Substitutions in a nanobody against a Desulfosporinus target

The target is citrate lyase holo-[acyl-carrier protein] synthase from Desulfosporosinus: MMKECTADELLAAREQRAVLIEQLLKRYNTPLLGMRVNYPGLKKTNTITVAMINEMSPVICTILSDKVRETLFTQGADGPAFYVAVDEGVWALKTLAIKIEEGHSLGRCLDLDVYNRSGSSISRQELGFSKRKCYLCEDYAHHCVRARRHSESEVIEYIEERFRKYR

The starting binder is a nanobody (VHH): QVQLQESGGGLVQPGGSLRLSCAASGFTINDYVMYWVRQAPEKGLEWVSTIVIFIDLIYYKDSVKGRFTVSRDNAKNTLYLQMNSLKPEDAAQYYCAAKDYRASKYSSYRGQGTQVTVSS

Predicted structure:
């Protein structure tokens, strides 16, 4: 039984995630790759988001091969996530994350975050890449969000259609 | 519904060349981890190459590096294995494979294979 979370529950889950990331980084002393589905609204844990994480996690592990030190699946109010402690340079790992996001059919629906050993996330701009593009148009995602150009249901329909075509 | 069809095998002399094809239907090879594997008589499956098209990543078994080259035609949803400088130890049934992440590494999808025979 999935329950729609409140905004307060979402904020608490994000704080719990930050603690988990810190613990994993401390334990393995490696960069961390985190994968989440960029799903709008409060119903972030659902059959589609869970299936996407389950489909993509073995792909990521195959790509990283013997560099994987530890994996962890999580699920909470802020949705399912997959974390990998990786014996790789942080810049190479972020470049790979961007290539996955841009090259795979599901990649536009995913956020692959890279955390350095101190816990800071690495931005695309730090590597000279452009900002993330909108799902539904040619503009940047933050412009579309700020302008409220697309409804939550339009974004959900895009994600669902993309996953249906993939499967 | 998911199918892989290997072709292009045959009989060649040592030092010869062959190009194998793997035509896929029911899924897009760009999105999946693809493999070339082979099996010689009375031997288990031997890994030859791993291919992740969407990030241009190709790994080769050491003994085939420099002799074998993977390529693809995304419009035909087809993977190729160019085999040059063939040796008797390369003789095998060759399969392409795609991993179903709900199953074992090399047992997800593969075709019937194509036979490569190298004889002097």
């Amino acid at each position: 039984m999935m329950k729609e979370c409140t905004a307060d529950e979402l904020l608490a889950a994000r704080e719990q995630r930050a603690v988990l990331i810190e613990q994993l980084l401390k334990r393995y002393n490696t960069p961390l790759l985190g994968m989440r589905v960029n799903y709008p609204g409060l119903k972030k844990t659902n059959t589609i988001t869970v299936a996407m994480i389950n489909e993509m996690s073995p792909v990521i592990c195959t790509i990283l091969s013997d560099k994987v030190r530890e994996t962890l699946f999580t699920q909470g109010a802020d949705g399912p996530a997959f974390y990998v402690a990786v014996d790789e340079g942080v810049w190479a790992l972020k470049t790979l994350a961007i290539k996955i996001e841009e090259g795979h059919s599901l990649g536009r629906c995913l956020d692959l975050d890279v955390y350095n050993r101190s816990g800071s996330s690495i931005s695309r701009q730090e590597l000279g890449f452009s900002k993330r593009k909108c799902y539904l148009c040619e503009d940047y995602a933050h412009h579309c969000v700020r302008a409220r150009r697309h409804s939550e249901s339009e974004v959900i329909e895009y994600i669902e259609e993309r996953f249906r075509k993939y499967r | 519904q998911v199918q892989l069809q290997e072709s292009g095998g045959g009989l060649v002399q040592p030092g010869g060349s062959l190009r194998l094809s793997c035509a896929a239907s029911g899924f897009t090879i760009n999105d999946y981890v693809m493999y070339w594997v082979r099996q010689a008589p009375e031997k288990g499956l031997e890994w030859v190459s791993t291919i992740v098209i969407f990030i241009d990543l190709i790994y080769y078994k050491d003994s085939v590096k420099g002799r074998f080259t993977v390529s693809r035609d995304n419009a035909k949803n087809t993977l190729y294995l160019q085999m040059n400088s063939l040796k008797p130890e390369d003789a095998a049934q060759y399969y392409c494979a795609a991993k179903d992440y709900r199953a074992s590494k090399y047992s997800s999808y593969r075709g019937q294979g194509t036979q490569v025979t190298v004889s002097s």

Residues are numbered sequentially along each chain, not by an antibody scheme. All structures and binding effects described here are computed, and none is measured.

The site is largely helical. Target residues P58, V59, T62 and I63 form a mostly nonpolar surface together with L96, K99, I100 and G103, bordered by E55, H104 and Y166. In the starting model, binder V52, F54 and I55 of CDR2 cover this surface, binder V33 rests on target T62, and binder Y101 lies against target P58 and V59. From CDR1, N30 and D31 form hydrogen bonds along target G103 to S105. Each mutant is made from, and compared with, the best design so far, called the template.

1. Y32F, in CDR1, ranks far better than the starting design and becomes the template. Binder Y32 has no stable contact with the target, and F32 only grazes target Y166. The gains appear in CDR3, where R102 now packs against target Y166 and Y106 against target P58. The substitution keeps the aromatic ring and removes only its hydroxyl, so it may act indirectly, by changing how the neighboring loops settle.

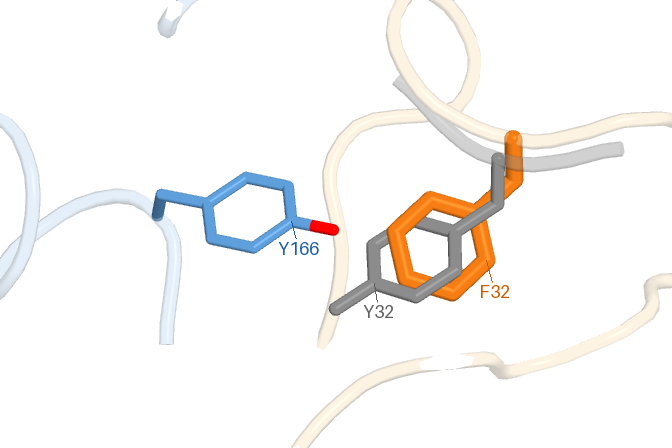
Y32F beside target Y166, with the old side chain in gray, the new one in orange and the target in blue. Here and below, any dashes link polar atoms that lie close in one sampled model; the description keeps to bonds found in a majority of the models.

2. N30T in CDR1, with R102F and A103P in CDR3, is computed to be strongly unfavorable. In the template, binder N30 hydrogen-bonds to the backbone of target G103, binder R102 to that of target Y166, and the backbone of binder A103 to target E55. The mutant cannot be placed reliably on the target. Phenylalanine has no side-chain donor and proline no backbone NH, so lost hydrogen bonds are a plausible cause, although the three effects cannot be separated.

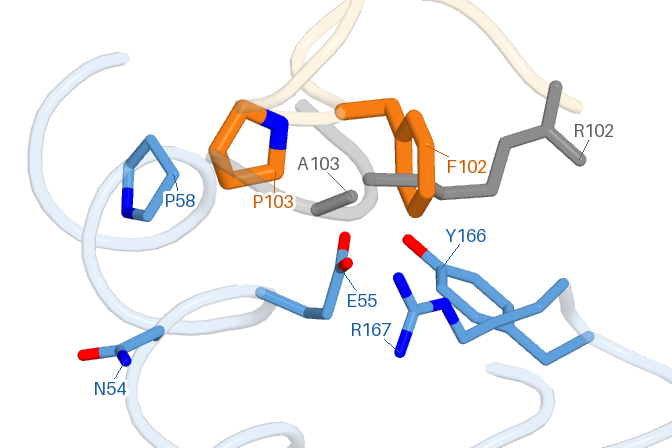
R102F and A103P with target N54, E55, P58, Y166 and R167.

3. The mutant carrying I53G and F54W in CDR2 and A103G in CDR3 ranks far worse. Binder F54 normally sits among target V59, I63, I100, G103 and H104, whereas binder I53 makes no persistent contact. No dependable binding mode emerges for the mutant. Tryptophan may be too bulky for this space, and the glycines may loosen their loops.

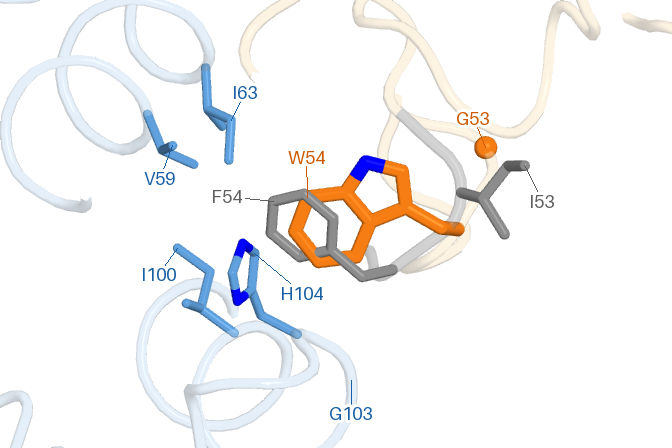
F54W and I53G with target V59, I63, I100, G103 and H104.

4. D31S alone, in CDR1, is computed to be highly unfavorable. Binder D31 lies against target H104, S105 and Y166 and hydrogen-bonds to both the side chain and the backbone of S105. With serine, the position of the nanobody becomes uncertain. The shorter, uncharged side chain probably cannot reproduce the carboxylate's bonds, on which this template seems to depend.

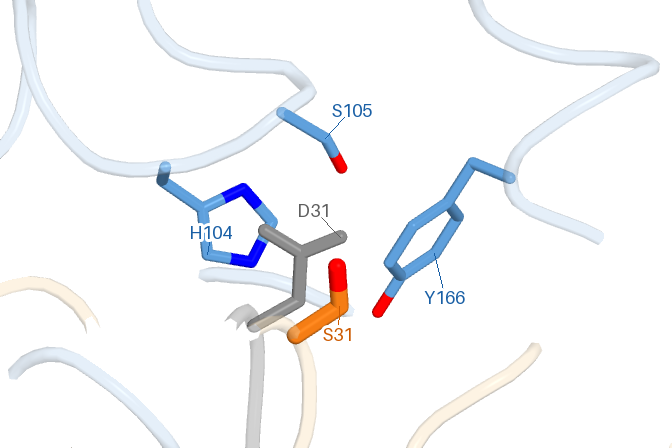
D31S with target H104, S105 and Y166.

5. Combining N30Q, R102M and A103H gives a mutant that ranks far worse. These positions supply the template's hydrogen bonds to target G103, Y166 and E55, and the new complex is too uncertain for its contacts to be read. Glutamine moves the amide farther out, methionine lacks arginine's donors, and histidine adds bulk where the backbone approaches the target. Any of these could contribute.

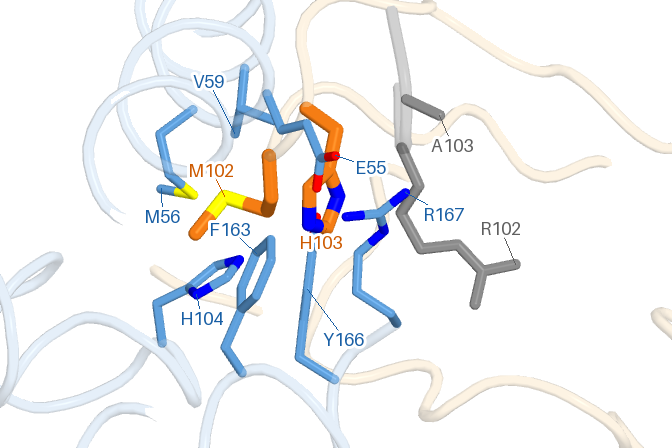
R102M and A103H, laid onto the template's pose, with target E55, M56, V59, H104, F163, Y166 and R167.

6. F54Y, in CDR2, ranks far worse than the template. The packing of phenylalanine against target V59, I63 and I100 gives way to a model with no well-defined placement. Tyrosine adds only a hydroxyl, which suggests that a polar tip is hard to accommodate among these aliphatic side chains as this template holds the ring.

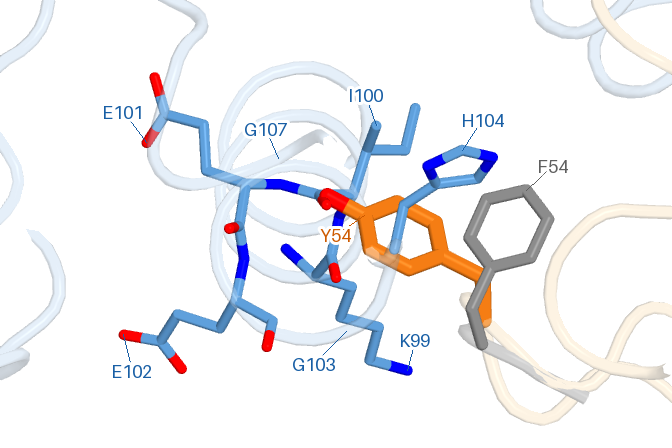
F54Y, laid onto the template's pose, with target K99 to H104 and G107.

7. Pairing F54Y with R102H is computed to be strongly unfavorable. The mutant alters both the ring on the nonpolar surface and the CDR3 arginine that reaches target Y166, and it yields no trustworthy pose. F54Y alone already carries a large penalty here, so the result shows only that R102H does not rescue it.

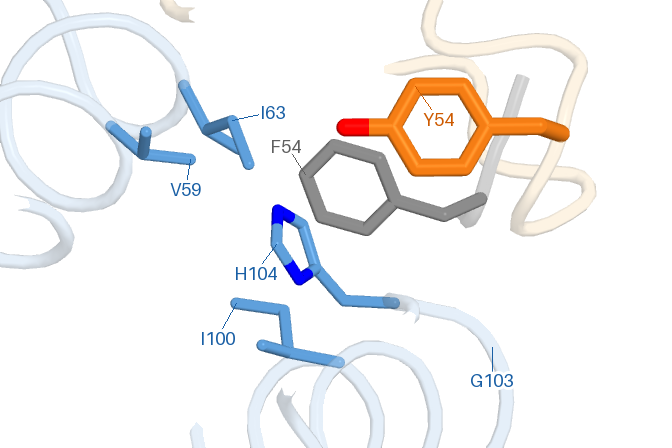
F54Y with target V59, I63, I100, G103 and H104.

8. L57Y in CDR2 with S104G in CDR3 ranks better, and both substitutions join Y32F in the template. Neither leucine nor tyrosine at binder position 57 holds a steady contact, and binder residue 104 only brushes target E55 before and after. The contacts do not explain the gain, and neither substitution can be credited alone.

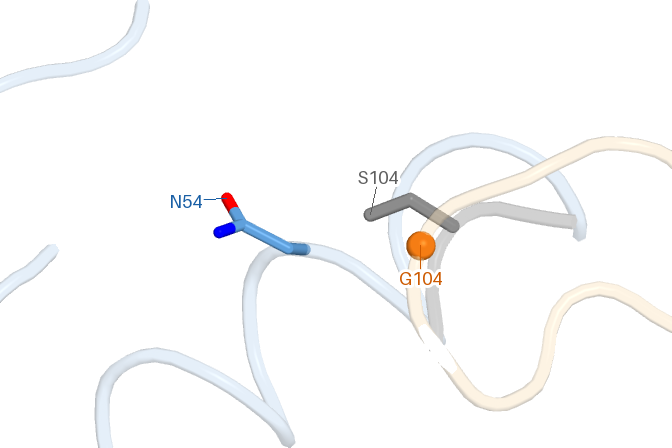
S104G with target N54.

9. Together, D31Q, V52W and F54T rank far worse than the new template. They replace the aspartate bonded to target S105, the valine resting on target I63 and the ring that spans the nonpolar surface, and no reliable complex results. Glutamine removes a charge, tryptophan may crowd a position that valine fits, and threonine probably covers too little of the space left by phenylalanine.

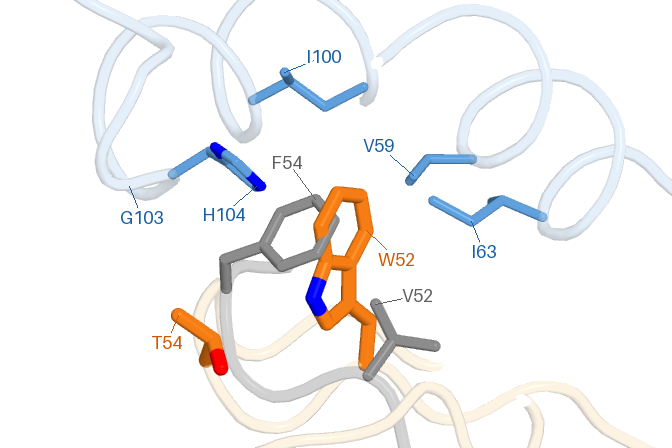
F54T and V52W with target V59, I63, I100, G103 and H104.

10. The CDR2 pair I53G and F54W is computed to be highly unfavorable. The nanobody again lacks a credible pose once the F54 contacts around target I63 and I100 are disturbed. Binder A103 is intact this time, so the CDR2 pair is enough for a large penalty. Whether the larger ring or the more flexible backbone is responsible remains open.

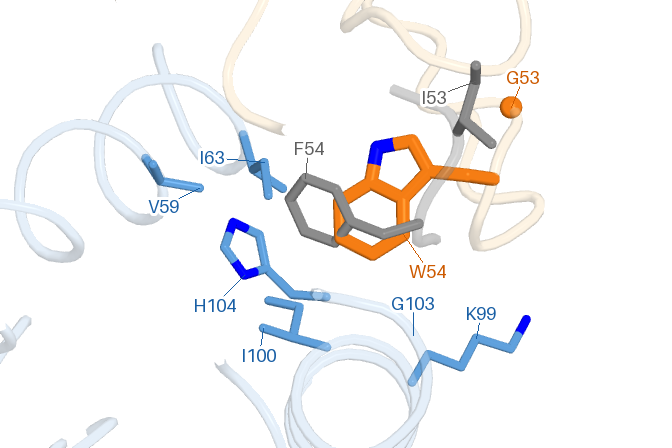
F54W and I53G with target V59, I63, K99, I100, G103 and H104.

11. F54Y, now on the template containing Y57 and G104, ranks worse and is not kept. Binder Y54 still packs against target I63, I100, G103 and H104, but it loses target V59, and the adjacent binder I55 loses target I100. The hydroxyl appears to displace the ring enough to loosen the nonpolar packing of CDR2.

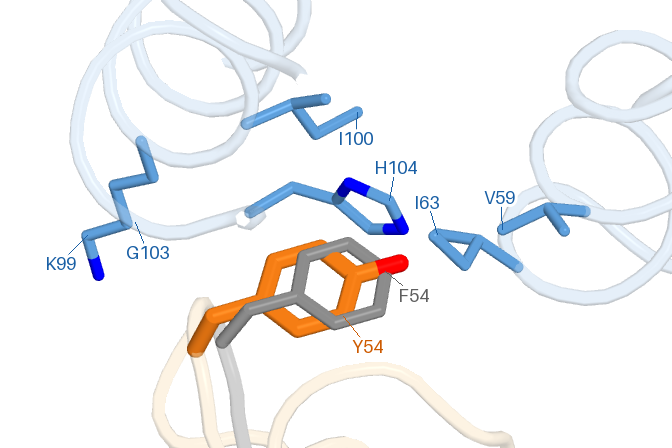
F54Y with target V59, I63, K99, I100, G103 and H104.

12. On its own, R102H is computed to be strongly unfavorable. In this template, binder R102 lies along target Y166 and R167 and hydrogen-bonds to their backbones. Histidine gives up these contacts and only skims target E55, while binder A103 loses its backbone bond to that glutamate. In this pose, the shorter side chain seems unable to reach the target's C-terminus.

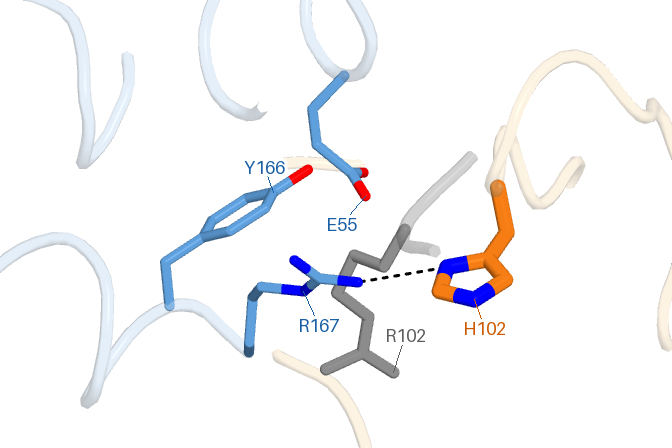
R102H with target E55, Y166 and R167.

13. The reversion F32Y ranks far worse, so phenylalanine stays. Neither residue makes a lasting contact with the target here, and direct contacts therefore do not account for the difference. The result agrees with mutant 1: in both backgrounds, the ring without a hydroxyl is strongly preferred.

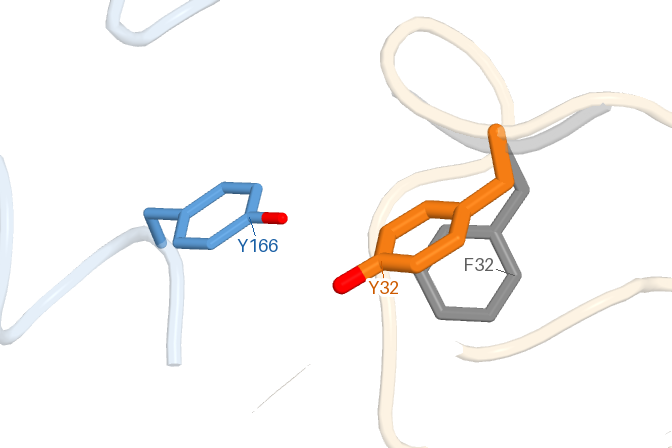
F32Y with target Y166.

14. I29F in CDR1 with D100G in CDR3 is computed to be highly unfavorable. Neither position engages the target steadily before or after, yet the nanobody shifts. Binder V33 gains packing against target I63, binder I55 against target G103, and binder Y57 against target L96. Meanwhile, binder N30 loses its bond to target G103, and binder D31 loses its packing against target H104 and its bond to the backbone of target S105. The substitutions may reshape the loops, with the new packing failing to offset the CDR1 losses.

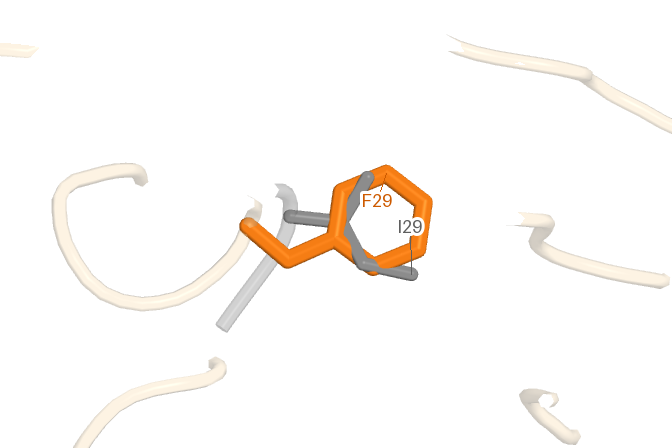
I29F, with the old binder laid onto the new pose and no target residue near enough to draw.

15. The combination of F54Y, D100R and R102H ranks better and becomes the template. The pose shifts, and binder Y54 retains only target H104 among the former partners of F54. Binder R100 lightly touches target T62, while binder H102 packs against target Y166 and hydrogen-bonds to its side chain and backbone. Binder V33 gains target I63, binder I55 gains target G103, and the backbone of binder D56 bonds to target K99. CDR1 loses the same contacts as in mutant 14, but here the new hydrogen bonds may compensate. F54Y and R102H each rank lower alone on the same template, so their effects depend on context. D100R may enable a pose that suits them, although it is never tested alone.

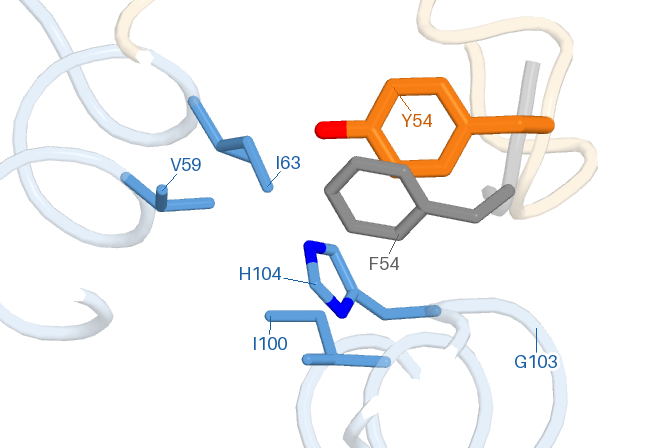
F54Y with target V59, I63, I100, G103 and H104.

Mutant 15 is the best design overall. It carries Y32F, F54Y, L57Y, D100R, R102H and S104G, ranks far better than the start, and has a confidently predicted interface.

Its sequence is: QVQLQESGGGLVQPGGSLRLSCAASGFTINDFVMYWVRQAPEKGLEWVSTIVIYIDYIYYKDSVKGRFTVSRDNAKNTLYLQMNSLKPEDAAQYYCAAKRYHAGKYSSYRGQGTQVTVSS

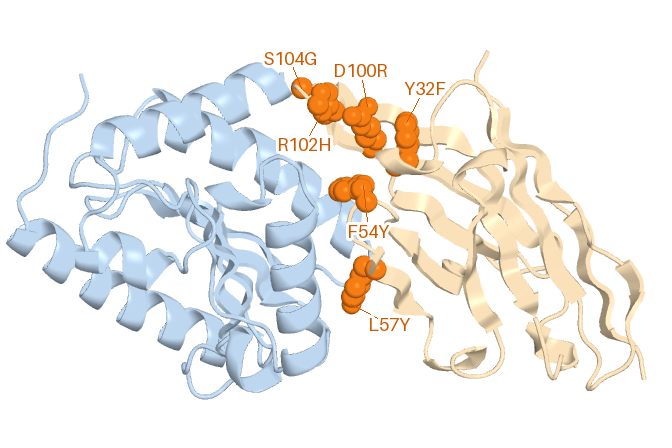
The whole final complex, with the target in pale blue, the binder in pale orange and the side chains that differ from the start as orange spheres.

The predictions favor a binder that covers the surface around target I63 with aliphatic side chains, here V33, V52 and I55, and surrounds them with aromatic ones. In the final model, binder Y101 lies on target E55, P58 and V59, binder Y57 on target L96 and K99, and binder Y54 on target H104. Polar contacts complete the interface: binder Y35 and Y59 bond to the target backbone along T62 to L64, binder D56 forms a salt bridge with target K99, and the backbone of binder A103 bonds to target E55. Most of these positions are not varied individually, so their roles rest on the modelled contacts.

The ranked mutants favor phenylalanine over tyrosine at binder position 32, and a side chain at 102 that can both pack against and hydrogen-bond to target Y166. Other preferences come as sets. The earlier pose favors binder D31, F54 and R102, whereas the shifted pose accepts Y54 and H102 alongside R100 and no longer relies on contacts from N30 or D31. The predictions argue against introducing Y54 or H102 singly, and against shortening D31 to serine in the earlier pose. They also disfavor the tested combinations that put tryptophan at binder position 52 or 54, put glycine at 53 or 100, or replace A103.